Scientist: The target is an EthD domain-containing protein from Apiospora: MPAVAFAAYPKGAQMNLEYYQTKHVPWVFGLWQPYAKAYRLLQGGADSPYEVIIEIDLDHADDLAKANAQLTPEQAQAMQDDLANYSQKPPVFWVTDVVKTGSNSSTA

The starting binder is a nanobody, numbered sequentially: QLQLVESGGGLVQAGGSMRLSCAASGSIRFSRVGWHRQAPGKQRELVAAIGWDSTEYDDSVKGRFTISRDNTKNTVYLQMNSLKVEDTAVYYCARRIVFEVEYVYWGQGTQVTVSS

Predicted starting complex, target first:
């Protein structure tokens, strides 16, 4: 069953978005190959409880654990340490199953 | 390697107090760290956890146990007061690195024995 992993950074994270999207995200996405399939980086509006959200597409919900299991301890520590370079707060992080997908065939 | 080292366990009389320490080899600033315990013949269970801005306790230890952290020493503590015989277990420290949904890094455990 397809899945999506979420990292949601709360308001007040004061993110360095340039660093996040050009350094952190490409690096982590590469480390998570072949399990991380695609991502969408979302920026919250004034009323959003989250400053930034990233959605990461997976073939299965347990693929994130597999992606992390292939990391060396040094890579895992470096990934965590890099948060200090772009955020004042950690994200809320979770994985969900995709139970249904719909689309509008008129989008051509 | 990411290692967690527990210390502070031992023998204590019921009603007594004990403090466990969990020292990490790297920064725990954004990690979630949990104390787990396993009594003889039972499954391992979460006792208390501390995240960046939150704490969590199993109902059986609320009001008796306090989890705390010192980010400058990369250490998490479990203060255990009003100990009961049923608190006897091996206590394990575990951490969940940011971007993980499960505890991956485990200490070797420290024995806590509460005598009546």
């Amino acid at each position: 069953m397809p899945a999506v992993a979420f990292a949601a950074y709360p308001k007040g994270a004061q993110m360095n978005l340039e660093y996040y999207q050009t350094k952190h995200v490409p690096w982590v996405f590469g480390l998570w190959q072949p399990y991380a399939k695609a991502y969408r980086l979302l920026q919250g509006g004034a009323d959003s409880p989250y400053e930034v959200i990233i959605e990461i597409d997976l073939d299965h919900a347990d693929d994130l654990a597999k992606a992390n299991a292939q990391l060396t301890p040094e890579q895992a520590q470096a990934m965590q340490d890099d948060l200090a370079n772009y955020s004042q707060k950690p994200p809320v992080f979770w994985v969900t199953d995709v139970v249904k997908t719909g689309s509008n065939s008129s989008t051509a | 390697q990411l290692q967690l080292v527990e210390s502070g366990g031992g023998l204590v009389q019921a009603g007594g107090s004990m403090r466990l320490s969990c020292a990490a080899s790297g920064s725990i600033r954004f990690s979630r760290v949990g104390w787990h315990r396993q009594a003889p013949g039972k499954q391992r269970e979460l006792v208390a956890a501390i995240g960046w801005d939150s704490t969590e306790y199993d109902d059986s230890v609320k009001g008796r146990f306090t989890i705390s952290r010192d980010n400058t020493k990369n250490t998490v503590y479990l203060q255990m007061n009003s100990l009961k015989v049923e608190d006897t277990a091996v206590y394990y420290c575990a951490r969940r690195i940011v971007f993980e949904v499960e505890y991956v890094y485990w200490g070797q455990g420290t024995q806590v024995t509460v005598s009546s």

Where does it sit?

Colleague: Across the target's helical residues P73 to A84 and the loop from S87 to P91. The binder's CDR1 rests F30 against that loop, while CDR3 reaches toward target M79 and the strand residue F93. All structures and outcomes here are inferred from computation, not measured.

Scientist: Binder I97 touches target Q80, and binder F99 meets target H24, W32, M79 and F93. Say we introduce I97T+F99L. Gain, loss, or no real change?

Colleague: A predicted loss, with no reliable placement of the binder. Shrinking both side chains may remove too much nonpolar surface.

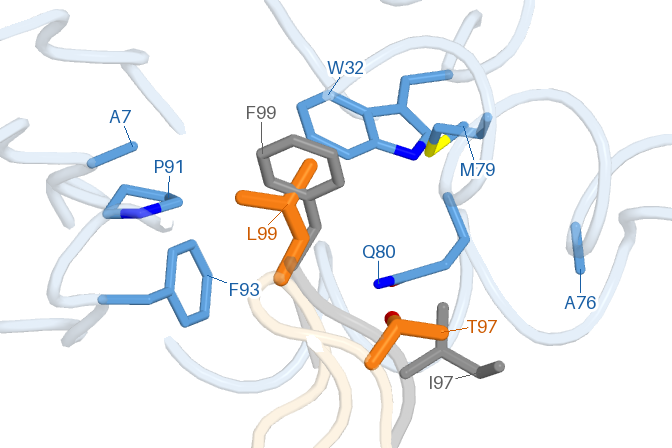
I97T+F99L near target M79, Q80 and F93, with old side chains gray, new ones orange and target residues blue. Here and below, any dashes link polar atoms that lie close in one sampled model; a bond that most other predictions lack is treated as absent in the text.

Scientist: Binder S27's backbone hydrogen-bonds to target Q80. Would S27H+I97Y+F99L bind more weakly than the parent sequence, or more strongly?

Colleague: More weakly, the prediction says, and the pose is again uncertain. The shared F99L is a suspect, though it never appears alone.

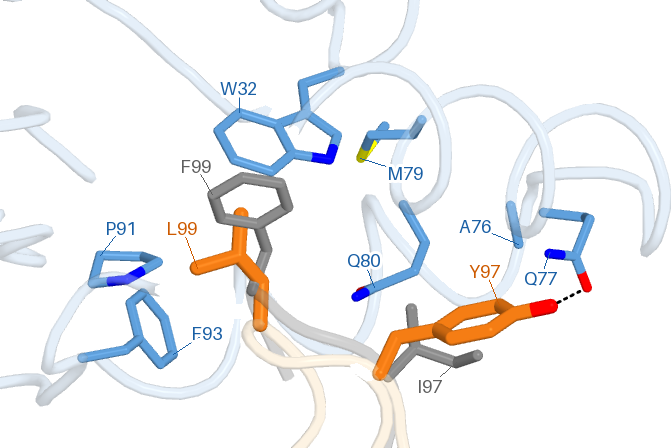
I97Y and F99L near target Q77, M79 and Q80.

Scientist: Binder E100 lies against target N68. Say whether I97F+E100F raises binding.

Colleague: It does, as modelled, and this becomes the parent sequence. F97 spans target A76, Q77 and Q80, while F100 touches N68 and A76. Broader coverage of the helix probably helps.

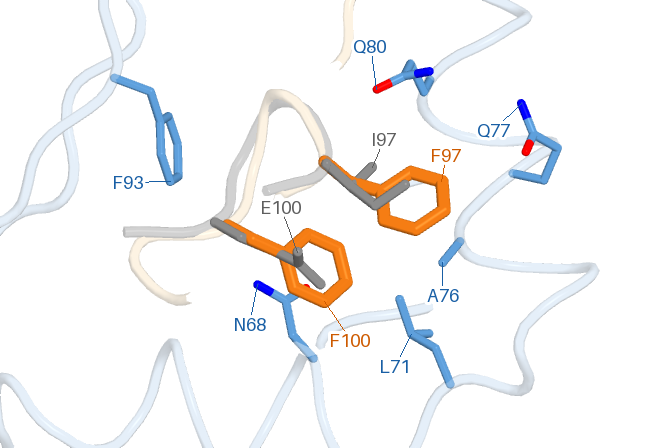
I97F+E100F near target N68, A76, Q77 and Q80.

Scientist: Beside F100, binder V101 starts out against target F93, and binder Y103 has no stable partner. Classify F100Q+V101P+Y103K as affinity-enhancing, affinity-reducing or neutral.

Colleague: Predicted affinity-enhancing, so all three carry forward. Q100 hydrogen-bonds to the target backbone at N68 and L71, which plausibly suits an amide better than a ring. P101 only grazes target N68, and K103 stays free.

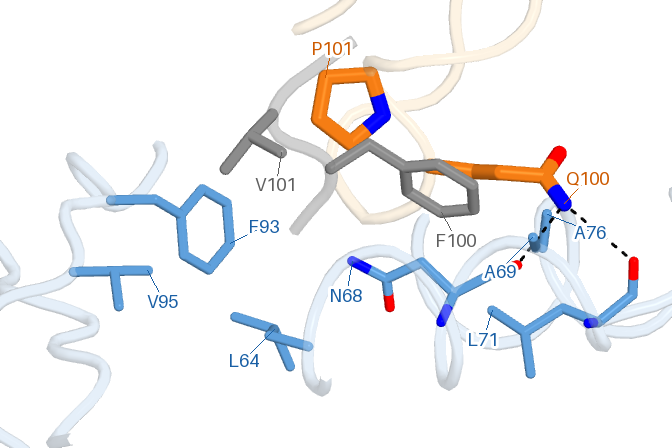
F100Q and V101P near target N68, L71 and F93.

Scientist: Binder G26 grazes target Q77, F99 nestles against target M79 and L83, and Y105 touches target P73. Is G26R+F99Y+Y105D a downgrade?

Colleague: Yes, a predicted downgrade. R26 forms a salt bridge with target D81, and Y99 hydrogen-bonds to target H24 and Y86. But D105 leaves P73, and binder S27 and S31 lose their hydrogen bonds to the helix, perhaps outweighing those additions.

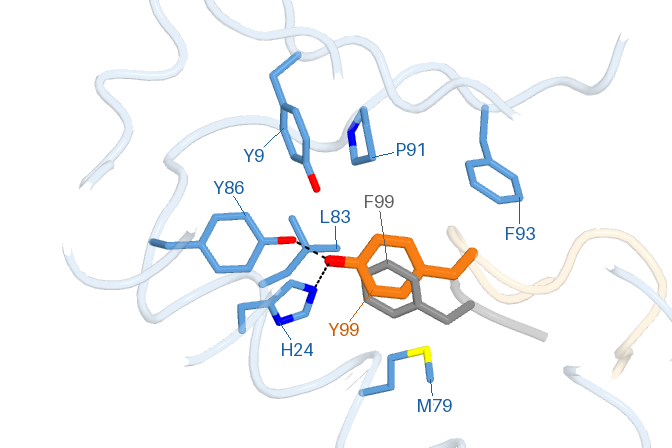
F99Y near target H24, M79 and Y86.

Scientist: Binder S27's backbone bonds to target Q77 and Q80, and Y105 still meets P73. How would S27Y+Y105A change engagement?

Colleague: It weakens modelled engagement. Y27 lies along target Q80, D81 and A84, but A105 loses contact, and binder Q100 trades its bonds to the target backbone for one to N68's side chain. Those losses may dominate.

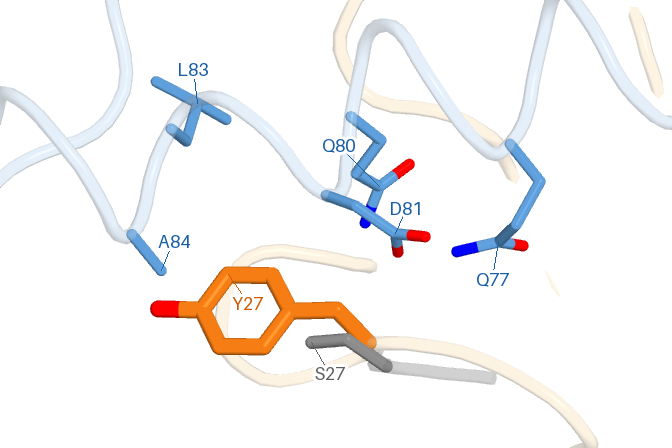
S27Y near target Q80, D81 and A84.

Scientist: Binder R29 hydrogen-bonds to target Q88, W52 in CDR2 covers target K89 and P90, and R96 brushes target Q80. With R29H+W52V+R96H, gain, loss, or no real change?

Colleague: A computed loss. H29 bonds to Q80 through its backbone instead, V52 keeps only P90, and H96 has no lasting contact. A looser hold on the target loop may be responsible.

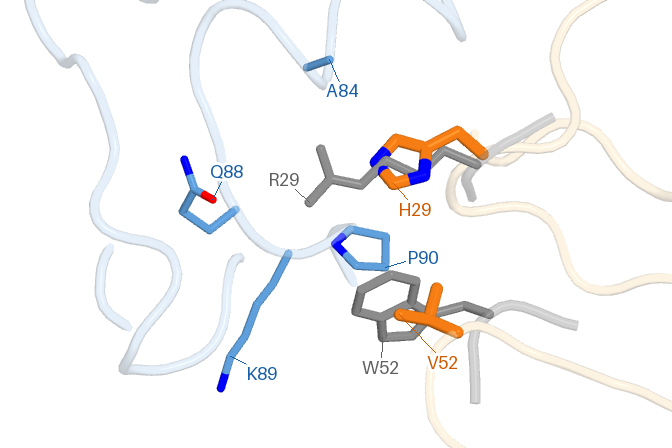
R29H and W52V near target Q88, K89 and P90.

Scientist: Binder R95 hydrogen-bonds to target Q77, F99 sits among target H24, M79, L83 and F93, and E102 touches target A65. Would R95E+F99W+E102M bind more weakly or more strongly?

Colleague: More strongly, by prediction, making it the new parent sequence. W99 leaves H24, reaches target A7 and P91, and hydrogen-bonds to M79's backbone. E95 and M102 disengage. The larger ring with its NH donor is the likeliest contributor, though no variant isolates it.

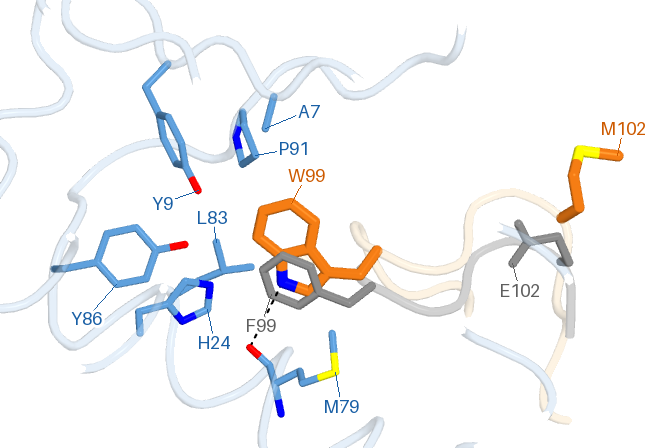
F99W and E102M, with target A7, M79 and P91.

Scientist: Binder F30 covers target L83, A84 and Q88 to P90, and S31 hydrogen-bonds to target Q80. Does F30K+S31D raise binding?

Colleague: It doesn't; predicted binding falls sharply, and no dependable pose emerges. Charges probably suit this largely nonpolar patch poorly.

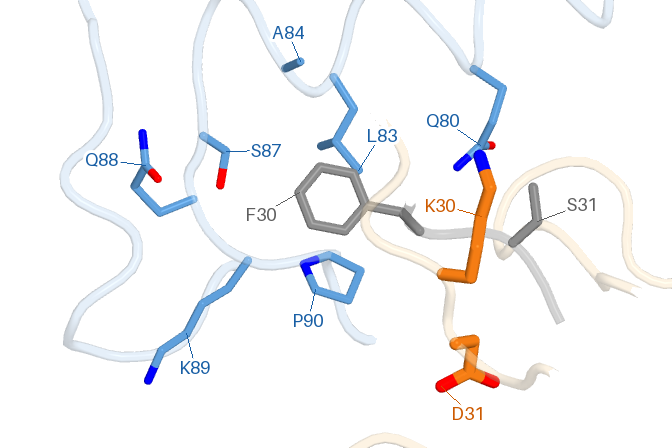
F30K+S31D near target Q80, L83 and P90.

Scientist: Binder G26 skims target Q77 and D81, E95 is free, and P101 grazes target F93. How would you classify G26Y+E95R+P101V?

Colleague: As strongly affinity-reducing in the prediction. Y26 rests on Q77 and R95 regains its bond there, while V101 is unengaged. Binder Q1 and S27 lose bonds to target E74 and D81, respectively, but the contacts don't explain so large a drop.

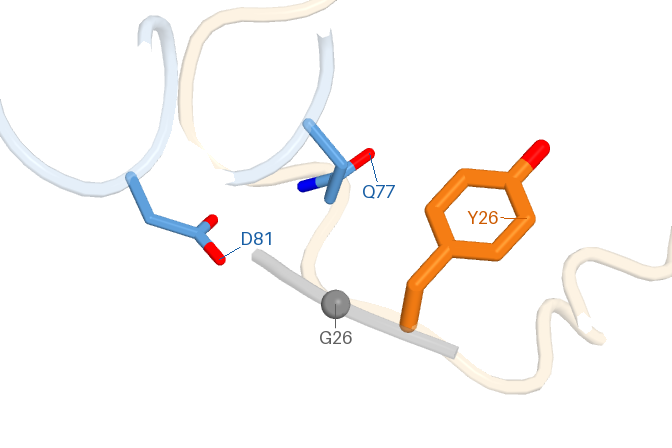
G26Y near target Q77 and D81.

Scientist: Binder F97 spans target A76, Q77 and Q80, and W99 reaches target A7 and P91. Is reverting both, F97I+W99F, a downgrade?

Colleague: Yes, as computed. I97 misses Q77, and F99 gives up A7, P91 and the bond to target M79's backbone. The larger pair seems to fill the site better.

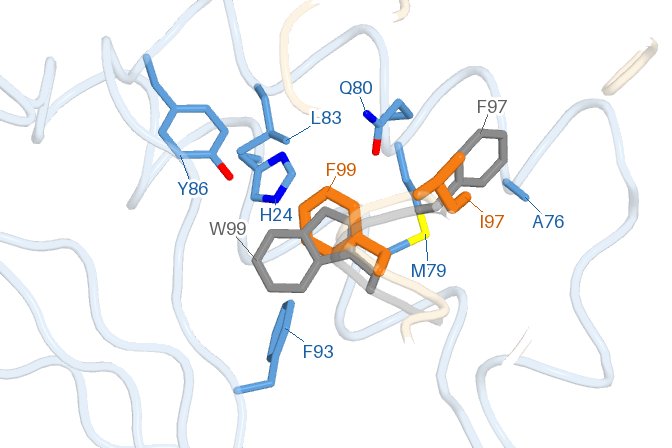
F97I+W99F near target A76, M79 and Q80.

Scientist: Binder S54 has no stable contact, F97 lies on the helix, and Q100 bonds to target N68's backbone. How would S54G+F97M+Q100E change engagement?

Colleague: It is expected to weaken it. G54 stays free and M97 keeps the same neighbours, but E100 loses the bond, plausibly because a carboxylate cannot donate one.

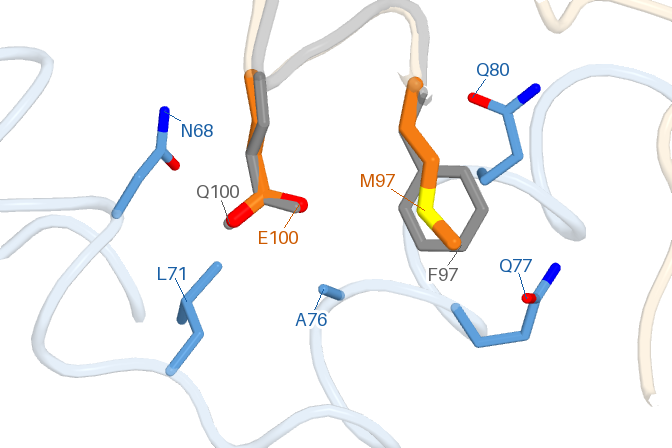
F97M and Q100E near target N68, A76 and Q80.

Scientist: From those same parent contacts, suppose we make F97L+W99F+Q100L. Gain, loss, or little change?

Colleague: A large predicted loss. L97 misses target Q77, F99 loses the bond to target M79, and L100 touches target N68 and A76 without hydrogen bonding. Nonpolar contact alone appears insufficient.

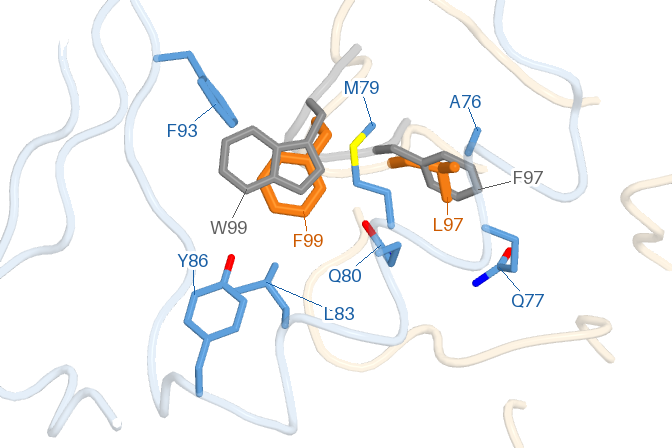
F97L and W99F near target Q77, M79 and L83.

Scientist: Binder V98 touches target L83 and P91, and its backbone bonds to target Q80. Would F97V+V98Q+Q100R be weaker or stronger than the parent sequence?

Colleague: Far weaker, as modelled, with no trustworthy pose. A polar residue facing L83 and P91 could hurt, as could either accompanying edit.

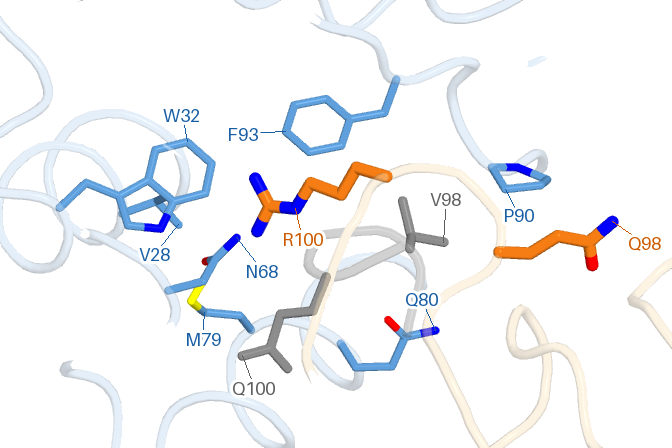
V98Q and Q100R laid onto the parent sequence's pose, near target N68, M79 and Q80.

Scientist: F97G+W99F+Q100D changes the ring on the helix and both side chains bonding to the target backbone. Say whether it raises binding.

Colleague: It doesn't; it greatly lowers predicted binding. G97 hardly reaches target Q80, and neither F99 nor D100 keeps its side-chain bond. Glycine may also loosen CDR3.

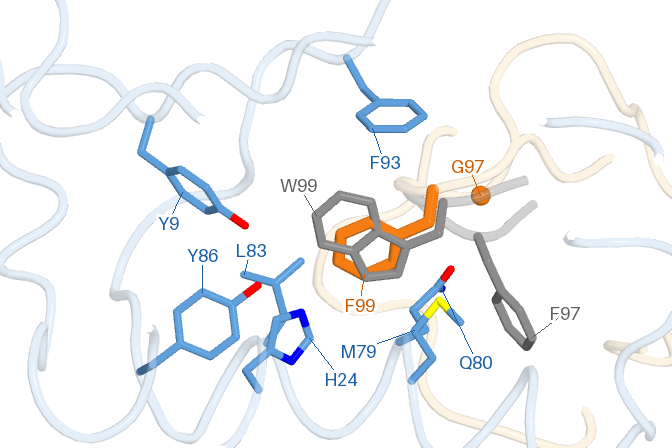
F97G and W99F near target M79, Q80 and L83.

Scientist: Binder F97 covers the helix, P101 grazes target F93, and Y105 now just brushes target P73 and A76. Classify F97Y+P101E+Y105N.

Colleague: Strongly affinity-reducing, by prediction. The placement is too uncertain for contacts to explain why.

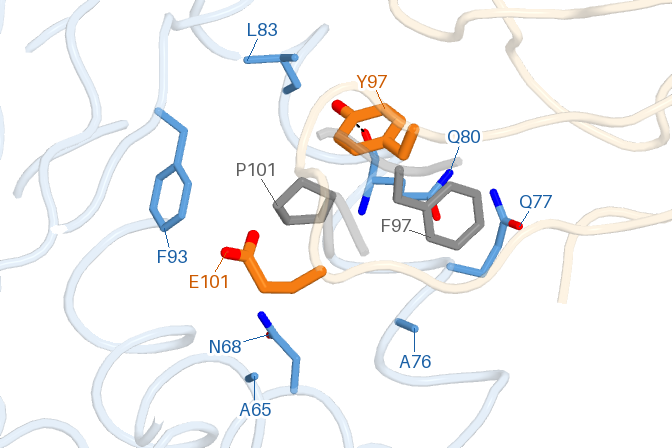
F97Y and P101E near target N68, Q77 and F93.

Scientist: Which design comes out best overall?

Colleague: The one carrying R95E+I97F+F99W+E100Q+V101P+E102M+Y103K. It has a confidently modelled interface and is predicted to bind far better than the start: QLQLVESGGGLVQAGGSMRLSCAASGSIRFSRVGWHRQAPGKQRELVAAIGWDSTEYDDSVKGRFTISRDNTKNTVYLQMNSLKVEDTAVYYCAERFVWQPMKVYWGQGTQVTVSS

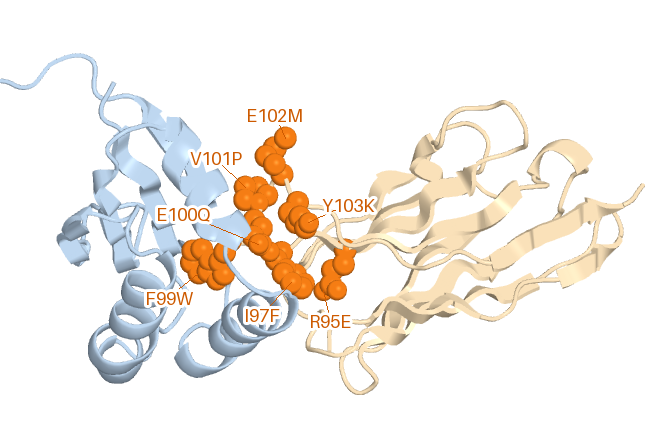
The final complex, with the target pale blue, the binder pale orange and changed side chains as orange spheres.

Scientist: So what does this target want from a binder?

Colleague: The predictions favor a nonpolar CDR3 core with well-placed hydrogen-bond donors. That means phenylalanine at 97 against target A76, Q77 and Q80, valine at 98 against target L83 and P91, tryptophan at 99 bonding to target M79's backbone, and glutamine at 100 bonding to target N68's backbone. They also favor keeping binder R29, F30 and W52 on the target loop, and S27 and S31 along the helix.

They disfavor smaller side chains at 97 and 99, charges at 30, 31 and 100, and bulk at 26 or 27, where new contacts come with lost hydrogen bonds elsewhere. Because every variant combines edits, each single-position preference remains an inference.